A minibinder against the DNA mimic protein DMP19 C-terminal domain-containing protein

The binder covered a largely helical surface, where acidic side chains lay among nonpolar and aromatic ones. The target was a DNA mimic protein DMP19 C-terminal domain-containing protein from candidate-phyla bacteria, and the binder was a 66-residue miniprotein. All structures and binding effects here were computed, and would need confirming by experiment.

Target sequence: MKQLIDFQNEWEILAEKGMADYSALTSDERVWFNCHSLMEQADSGIISFYYNESADHVNDTIEDLGKIKFNEPVELLKKINSLFPGGIVPDIEKRNEIINSWDSEEYNVMFEEIDDKFYAFKKQFAVKILDFIMDIGLAYSK

Starting binder: MKKRRLSLKDFLANEEKIVERAKEAVEKGEKEVEIRLKDSDGKEWLLAVEIFGGRPYYIRHLYRVR

Folding the sequences together gives this model.
Amino acid sequence: MKQLIDFQNEWEILAEKGMADYSALTSDERVWFNCHSLMEQADSGIISFYYNESADHVNDTIEDLGKIKFNEPVELLKKINSLFPGGIVPDIEKRNEIINSWDSEEYNVMFEEIDDKFYAFKKQFAVKILDFIMDIGLAYSK
Amino acid sequence: MKKRRLSLKDFLANEEKIVERAKEAVEKGEKEVEIRLKDSDGKEWLLAVEIFGGRPYYIRHLYRVR
């Protein structure tokens, strides 16, 4: 039985492409790139995703999670996005300035609870990504 | 008993070091940098930041328990 880790080399090629030039990704490549990036970066705590360039495209990631039929992260991302006045901020420096202001214990507890949910469904996340890449043939050559 | 991730508070307390080390690694053309840091409970952590496309990707904590 195939697992997502069996496609690590293909992933690294895709990650190199997407980080170098996001607009060059095909729609199917974007789904893999955005969902896999979220899964891996959330492993360090979801704030890591929001602190990095990946969150510049968080609305694309929400759309792409729908394409892999995985809604649990969507609701968590929408909750975090609602903490930004006027919605998510695409400029990474301004976004991080706002995040740096979240220094109360209330925020610390909120993010701990969100992180526990990401941990709880991480295996399901990997299965959803694998099912997608197998269905569209990005991984069939193995 | 063992913490699996840095808390938001501990991440923010170390963010400048993380950003500077990742930036330094990009400038040197490295593909990965490991960052040693200590949380508010005194537990030592090793973070690995991977670099794809010349930009920090930041993919995982590596935990070290003292």

The binder initially met the target mainly through its first helix, its second and third strands and nearby loops. Each variant was compared with the parent sequence, meaning the best design up to that point. All substitutions were in the binder.

1. Arg55Tyr/Tyr57Met/His61Ser was predicted to compromise affinity severely. Arg55 had formed a salt bridge with target Glu53, while Tyr57 and His61 had hydrogen-bonded to target Glu40 and Ser44, respectively. The variant could not be placed reliably, and no single substitution could be blamed.

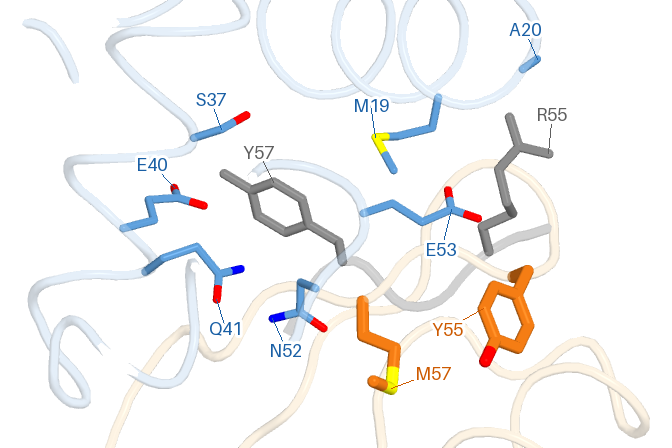
Arg55Tyr and Tyr57Met near target Met19, Glu40 and Glu53, with old side chains gray, new ones orange and target residues blue. Only one of the repeated predictions is pictured each time, with dashes for its possible hydrogen bonds; only those that persist from model to model count as bonds in the text.

2. With Arg5Phe/Phe52Met/Tyr57Phe, the binder was expected to grip about as tightly as the parent sequence. Phe5 spread onto target Asp43, Ser44, Gly45 and Tyr119, while Met52 kept only Ala15 and Met19 of the target residues Phe52 had covered. Phe57 gave up the hydrogen bond to target Glu40 but still lay against Trp11 and Met19. Gains and losses may have cancelled.

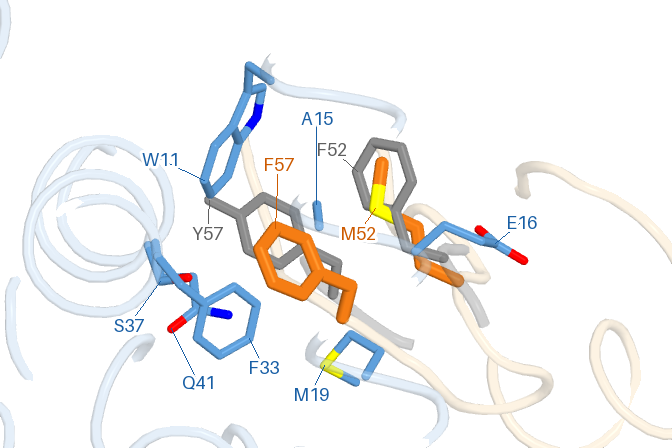
Phe52Met and Tyr57Phe near target Trp11, Ala15, Met19 and Phe33.

3. Arg4Ile kept predicted affinity at baseline. This loop position lost its hydrogen bond to target Tyr119 but still rested against that residue, suggesting that the bond contributed little.

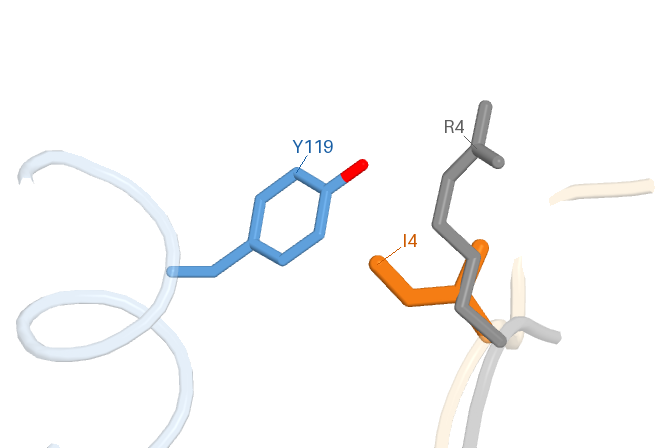
Arg4Ile beside target Tyr119.

4. Tyr63Phe made no difference to modelled binding. Neither ring made lasting contact with the target from this third-strand position, so the hydroxyl had no evident role in the interface.

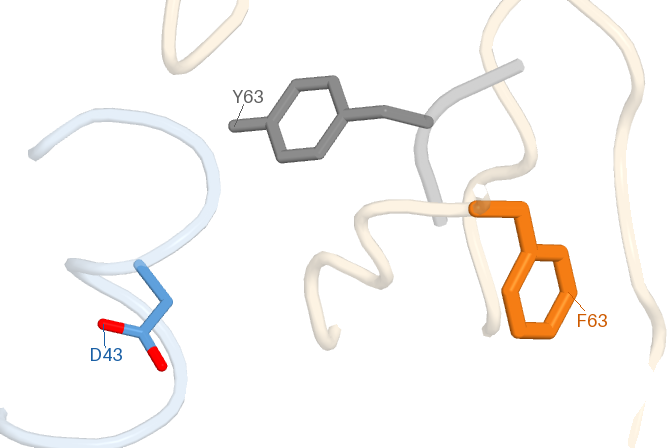
Tyr63Phe near target Asp43.

5. With Arg5Asn, the target was predicted to find the binder an essentially unchanged partner. The shorter loop side chain touched target Ser44 and Gly45 instead of Asp115, apparently an even trade.

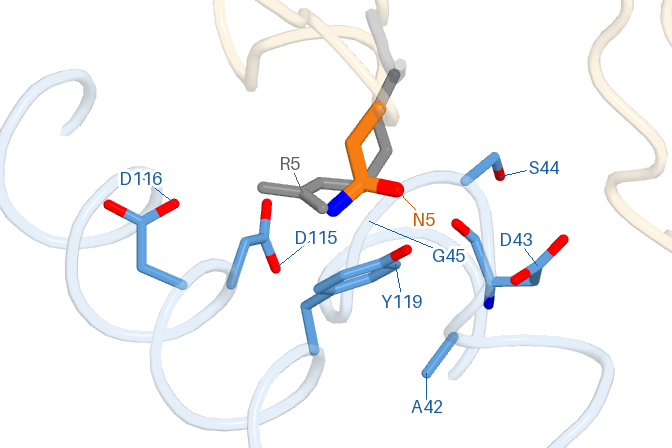
Arg5Asn near target Ser44, Gly45 and Asp115.

6. In the modelling, Leu12Tyr appeared to compromise binding. Leu12, in the first helix, had only grazed target Ile99, Asn100 and Trp102, and the variant had no dependable binding position. The larger, more polar ring may not have fitted there.

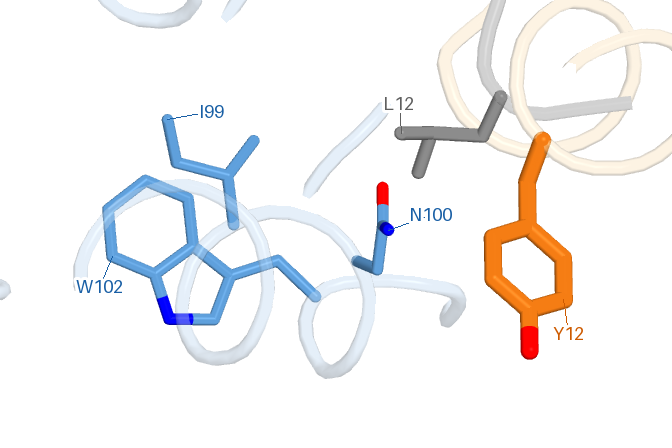
Leu12Tyr near target Ile99, Asn100 and Trp102.

7. Arg4Phe was predicted to spare affinity. Steady contact with target Tyr119 disappeared altogether, while binder Leu12 settled against target Ile99. Together with Arg4Ile, this suggested that position 4 mattered little.

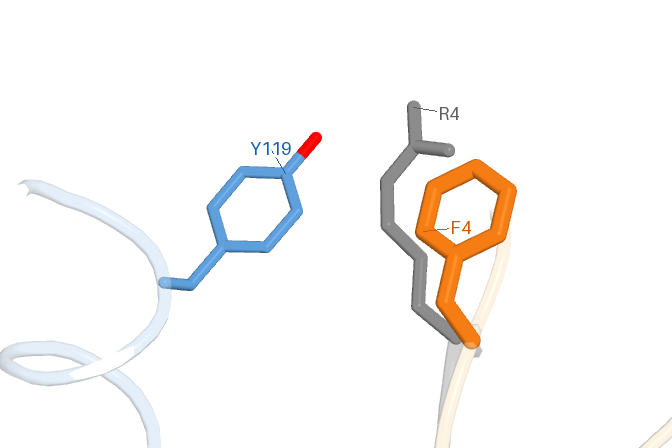
Arg4Phe beside target Tyr119.

8. With Tyr58Asn/His61Ser, the binder was expected to grip far more tightly, and this variant became the parent sequence. On the third strand, Tyr58 had leaned on target Asn52, whereas Asn58 lay against Gln41 and hydrogen-bonded to Ser48. Ser61 lost the histidine's hydrogen bond to target Ser44, and the backbone of binder Tyr57 gained one to target Asn52. Smaller polar side chains may have seated the strand better, although neither substitution was tested alone.

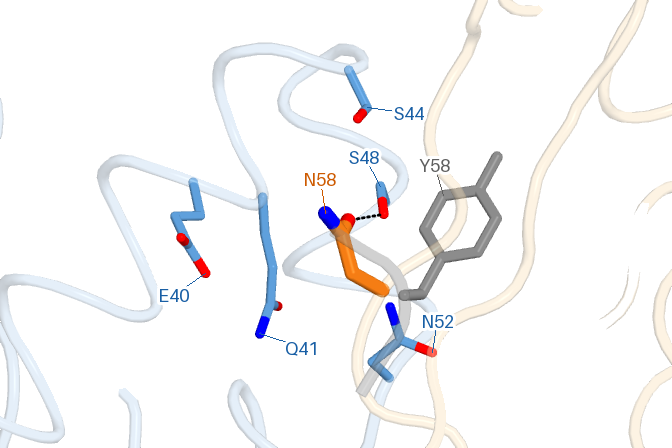
Tyr58Asn near target Gln41, Ser48 and Asn52.

9. Glu44Ile/Phe52Tyr/Gly53Ala lowered predicted affinity. Binder position 44 remained out of steady contact, Tyr52 covered the same target residues as Phe52, and Ala53 added packing against target Met19 and Ala20. Binder Leu8 and Asn58 lost hydrogen bonds elsewhere, but the contacts at the substituted positions did not explain the decline.

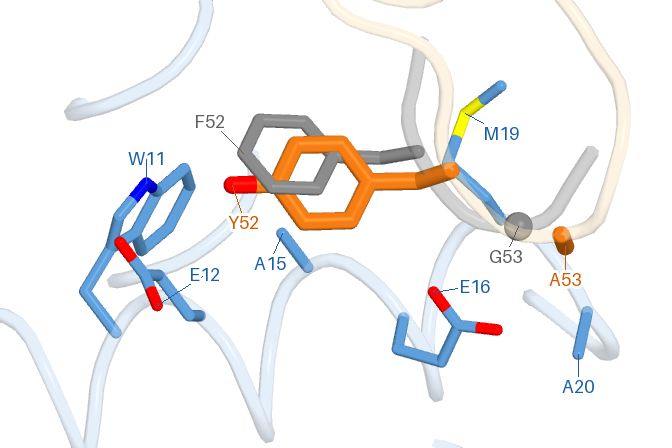
Phe52Tyr and Gly53Ala near target Glu12, Glu16, Met19 and Ala20.

10. Phe52Asn/Gly53His made modelled binding much weaker. Phe52 had covered target Glu12, Ala15, Glu16 and Met19, and the Gly53 backbone had hydrogen-bonded to Glu16. No reliable complex emerged. Losing the nonpolar ring, crowding the loop, or both could have been responsible.

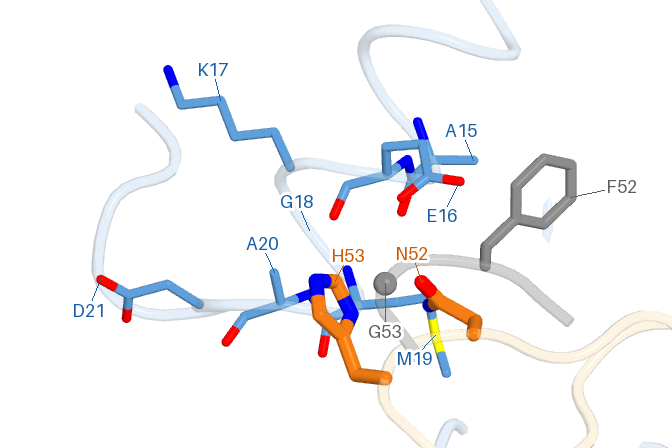
Phe52Asn and Gly53His, overlaid on the parent's pose, near target Ala15, Glu16 and Met19.

11. With Phe52Met/Pro56His, the target was predicted to find the binder a much looser partner. His56 hydrogen-bonded to target Glu53, but the binder shifted, Met52 retained only target Met19, and binder Gly53 lost its bond to target Glu16. Phe52Met had been tolerated in variant 2, so the loss of proline's rigidity was a plausible, though unproven, cause.

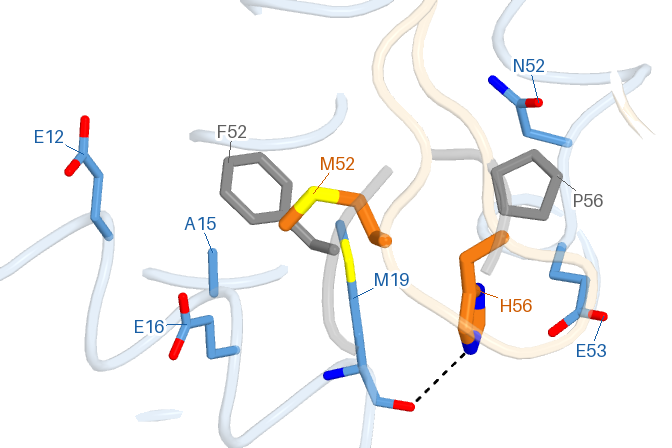
Phe52Met and Pro56His near target Met19, Asn52 and Glu53.

12. In the calculations, Leu62Ala appeared to compromise binding severely. Leu62 had made no steady target contact, and Ala62 only brushed target Ser44. Nearby, binder Tyr57 and Asn58 lost their hydrogen bonds to target Asn52 and Ser48, hinting at an indirect effect on the third strand in this parent sequence.

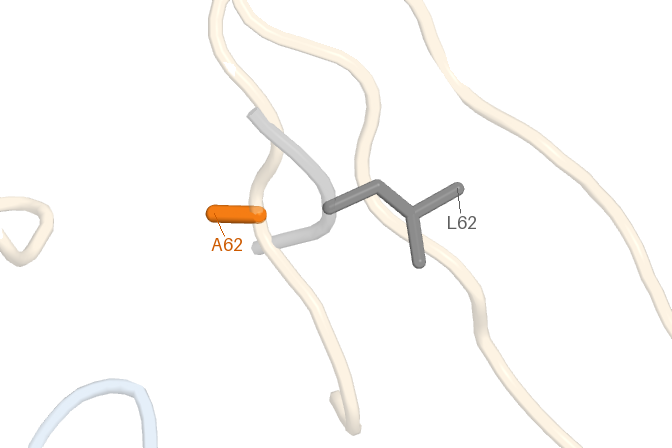
Leu62Ala, with no target residue close enough to be drawn.

13. Phe52Tyr/Tyr57His was predicted to compromise affinity. Tyr52 again preserved the phenylalanine's contacts. His57 hydrogen-bonded to target Ser37 but no longer reached Trp11 or Glu40. The smaller ring may have filled the site poorly, though Phe52Tyr could also have contributed.

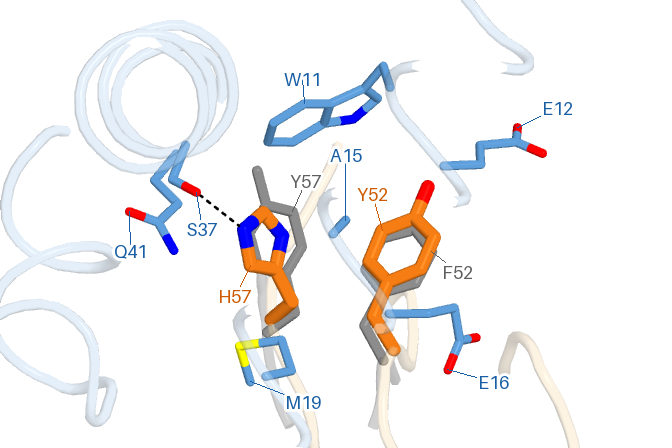
Phe52Tyr and Tyr57His near target Trp11, Met19 and Ser37.

14. With Leu8Phe/Glu15Val/Leu62Ala, the binder was expected to grip far more tightly, and this variant became the parent sequence. In the first helix, Phe8 kept the leucine's packing against target Ile47, Tyr107, Asn108 and Phe111 and also reached Trp102 and Ser104. Val15 replaced a hydrogen bond to target Tyr51 with nonpolar contact, and binder Arg5 gained salt bridges to target Glu112 and Asp115. Ala62 had no steady contact and had fared badly alone, so the gain probably came from one or both helix substitutions, whose nonpolar side chains suited this aromatic patch.

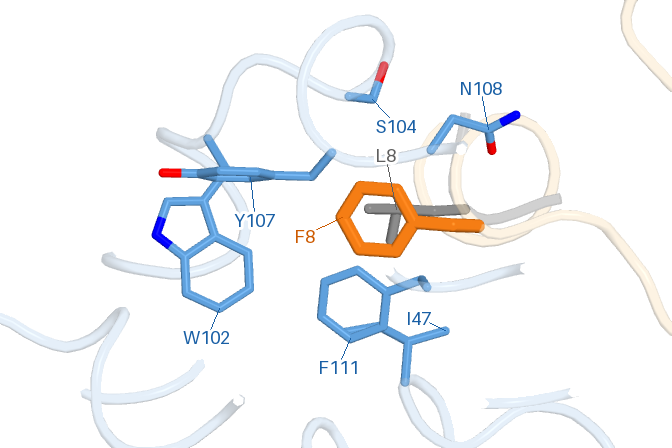
Leu8Phe among target Ile47, Trp102, Tyr107 and Phe111.

15. Tyr57Lys lowered predicted affinity. Lysine lay along target Ala15, Met19 and Phe33 and hydrogen-bonded to Ser37, but lost the contact with Trp11 and the bonds to Glu40 and Asn52. Despite the acidic target, a flexible, positively charged chain seemed a poor replacement for the ring in this partly nonpolar site.

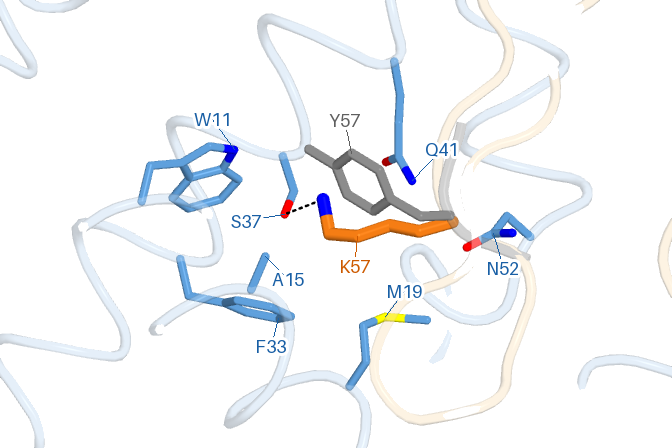
Tyr57Lys near target Trp11, Met19, Phe33 and Ser37.

16. Tyr57Gln made modelled binding weaker. The binder moved, leaving Gln57 against target Ile92 rather than Trp11 and Met19, and drawing binder Phe52 away from target Ala15 and Glu16. This suggested that the tyrosine ring had helped anchor the binder.

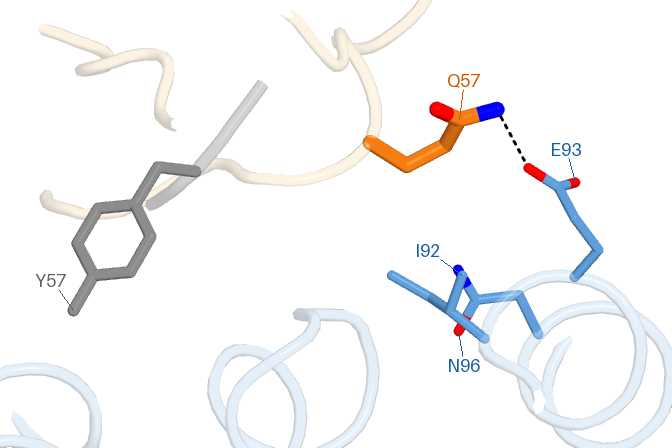
Tyr57Gln, with the parent overlaid on the new pose, near target Ile92, Glu93 and Asn96.

17. With Val19Tyr, the target was predicted to find the binder a tighter partner, and the substitution was kept. In the first helix, Val19 had scarcely reached target Tyr51, whereas the longer Tyr19 hydrogen-bonded to target Asn52. That bond apparently outweighed the loss of the one between the binder's Tyr57 backbone and the same residue.

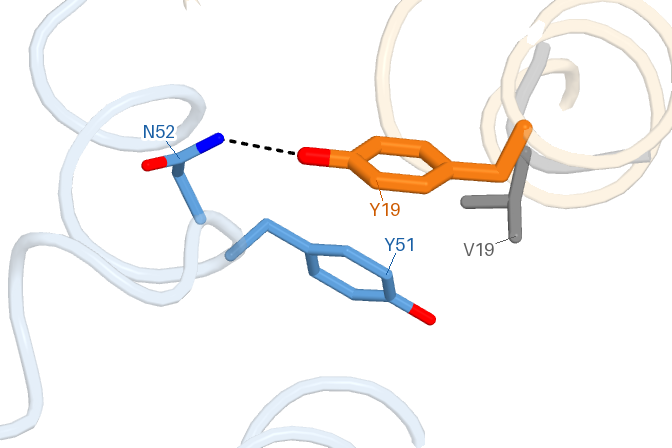
Val19Tyr near target Tyr51 and Asn52.

Variant 17 was the best design overall, carrying Leu8Phe/Glu15Val/Val19Tyr/Tyr58Asn/His61Ser/Leu62Ala. Its interface was modelled with confidence, and it was predicted to bind far better than the starting binder.

Final binder: MKKRRLSFKDFLANVEKIYERAKEAVEKGEKEVEIRLKDSDGKEWLLAVEIFGGRPYNIRSAYRVR

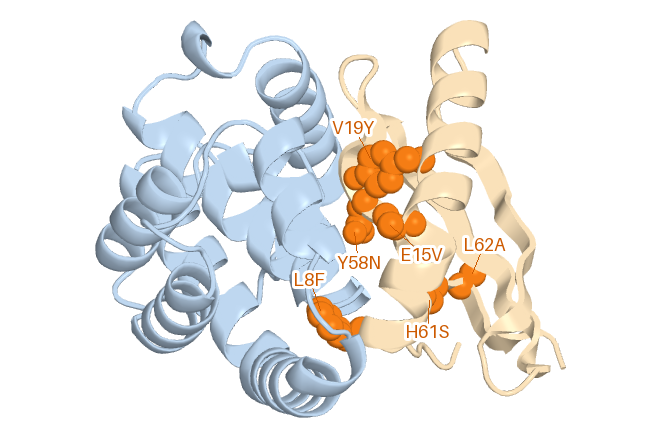
The final complex, with the target pale blue, the binder pale orange and side chains that differ from the start shown as orange spheres.

The predictions favored a binder that covered two largely nonpolar patches. On the first, around target Ile47, Tyr51, Trp102, Tyr107 and Phe111, the best design placed aromatic rings at binder positions 8 and 11 and modest aliphatic side chains at 12 and 15. On the second, around target Trp11, Ala15 and Met19, it placed phenylalanine at binder position 52 and tyrosine at 57. Methionine and phenylalanine, respectively, were tolerated there in one combined variant.

Between the patches, the predictions favored hydrogen bonding, from binder Tyr19 to target Asn52 and from a third strand carrying the small polar pair Asn58 and Ser61, with Asn58 ultimately bonded to target Ser44. Binder Arg5, Lys9, Lys31 and Arg55 paired with surrounding acidic residues, although Arg5 had been replaceable in the starting design. Binder positions 4 and 63 were indifferent to the substitutions tried.

The predictions argued against lysine or glutamine at binder position 57, tyrosine at 12, and Leu62Ala on its own. Variants that replaced Gly53 or Pro56, or introduced Tyr52 or His57, also fared worse, though always alongside other substitutions.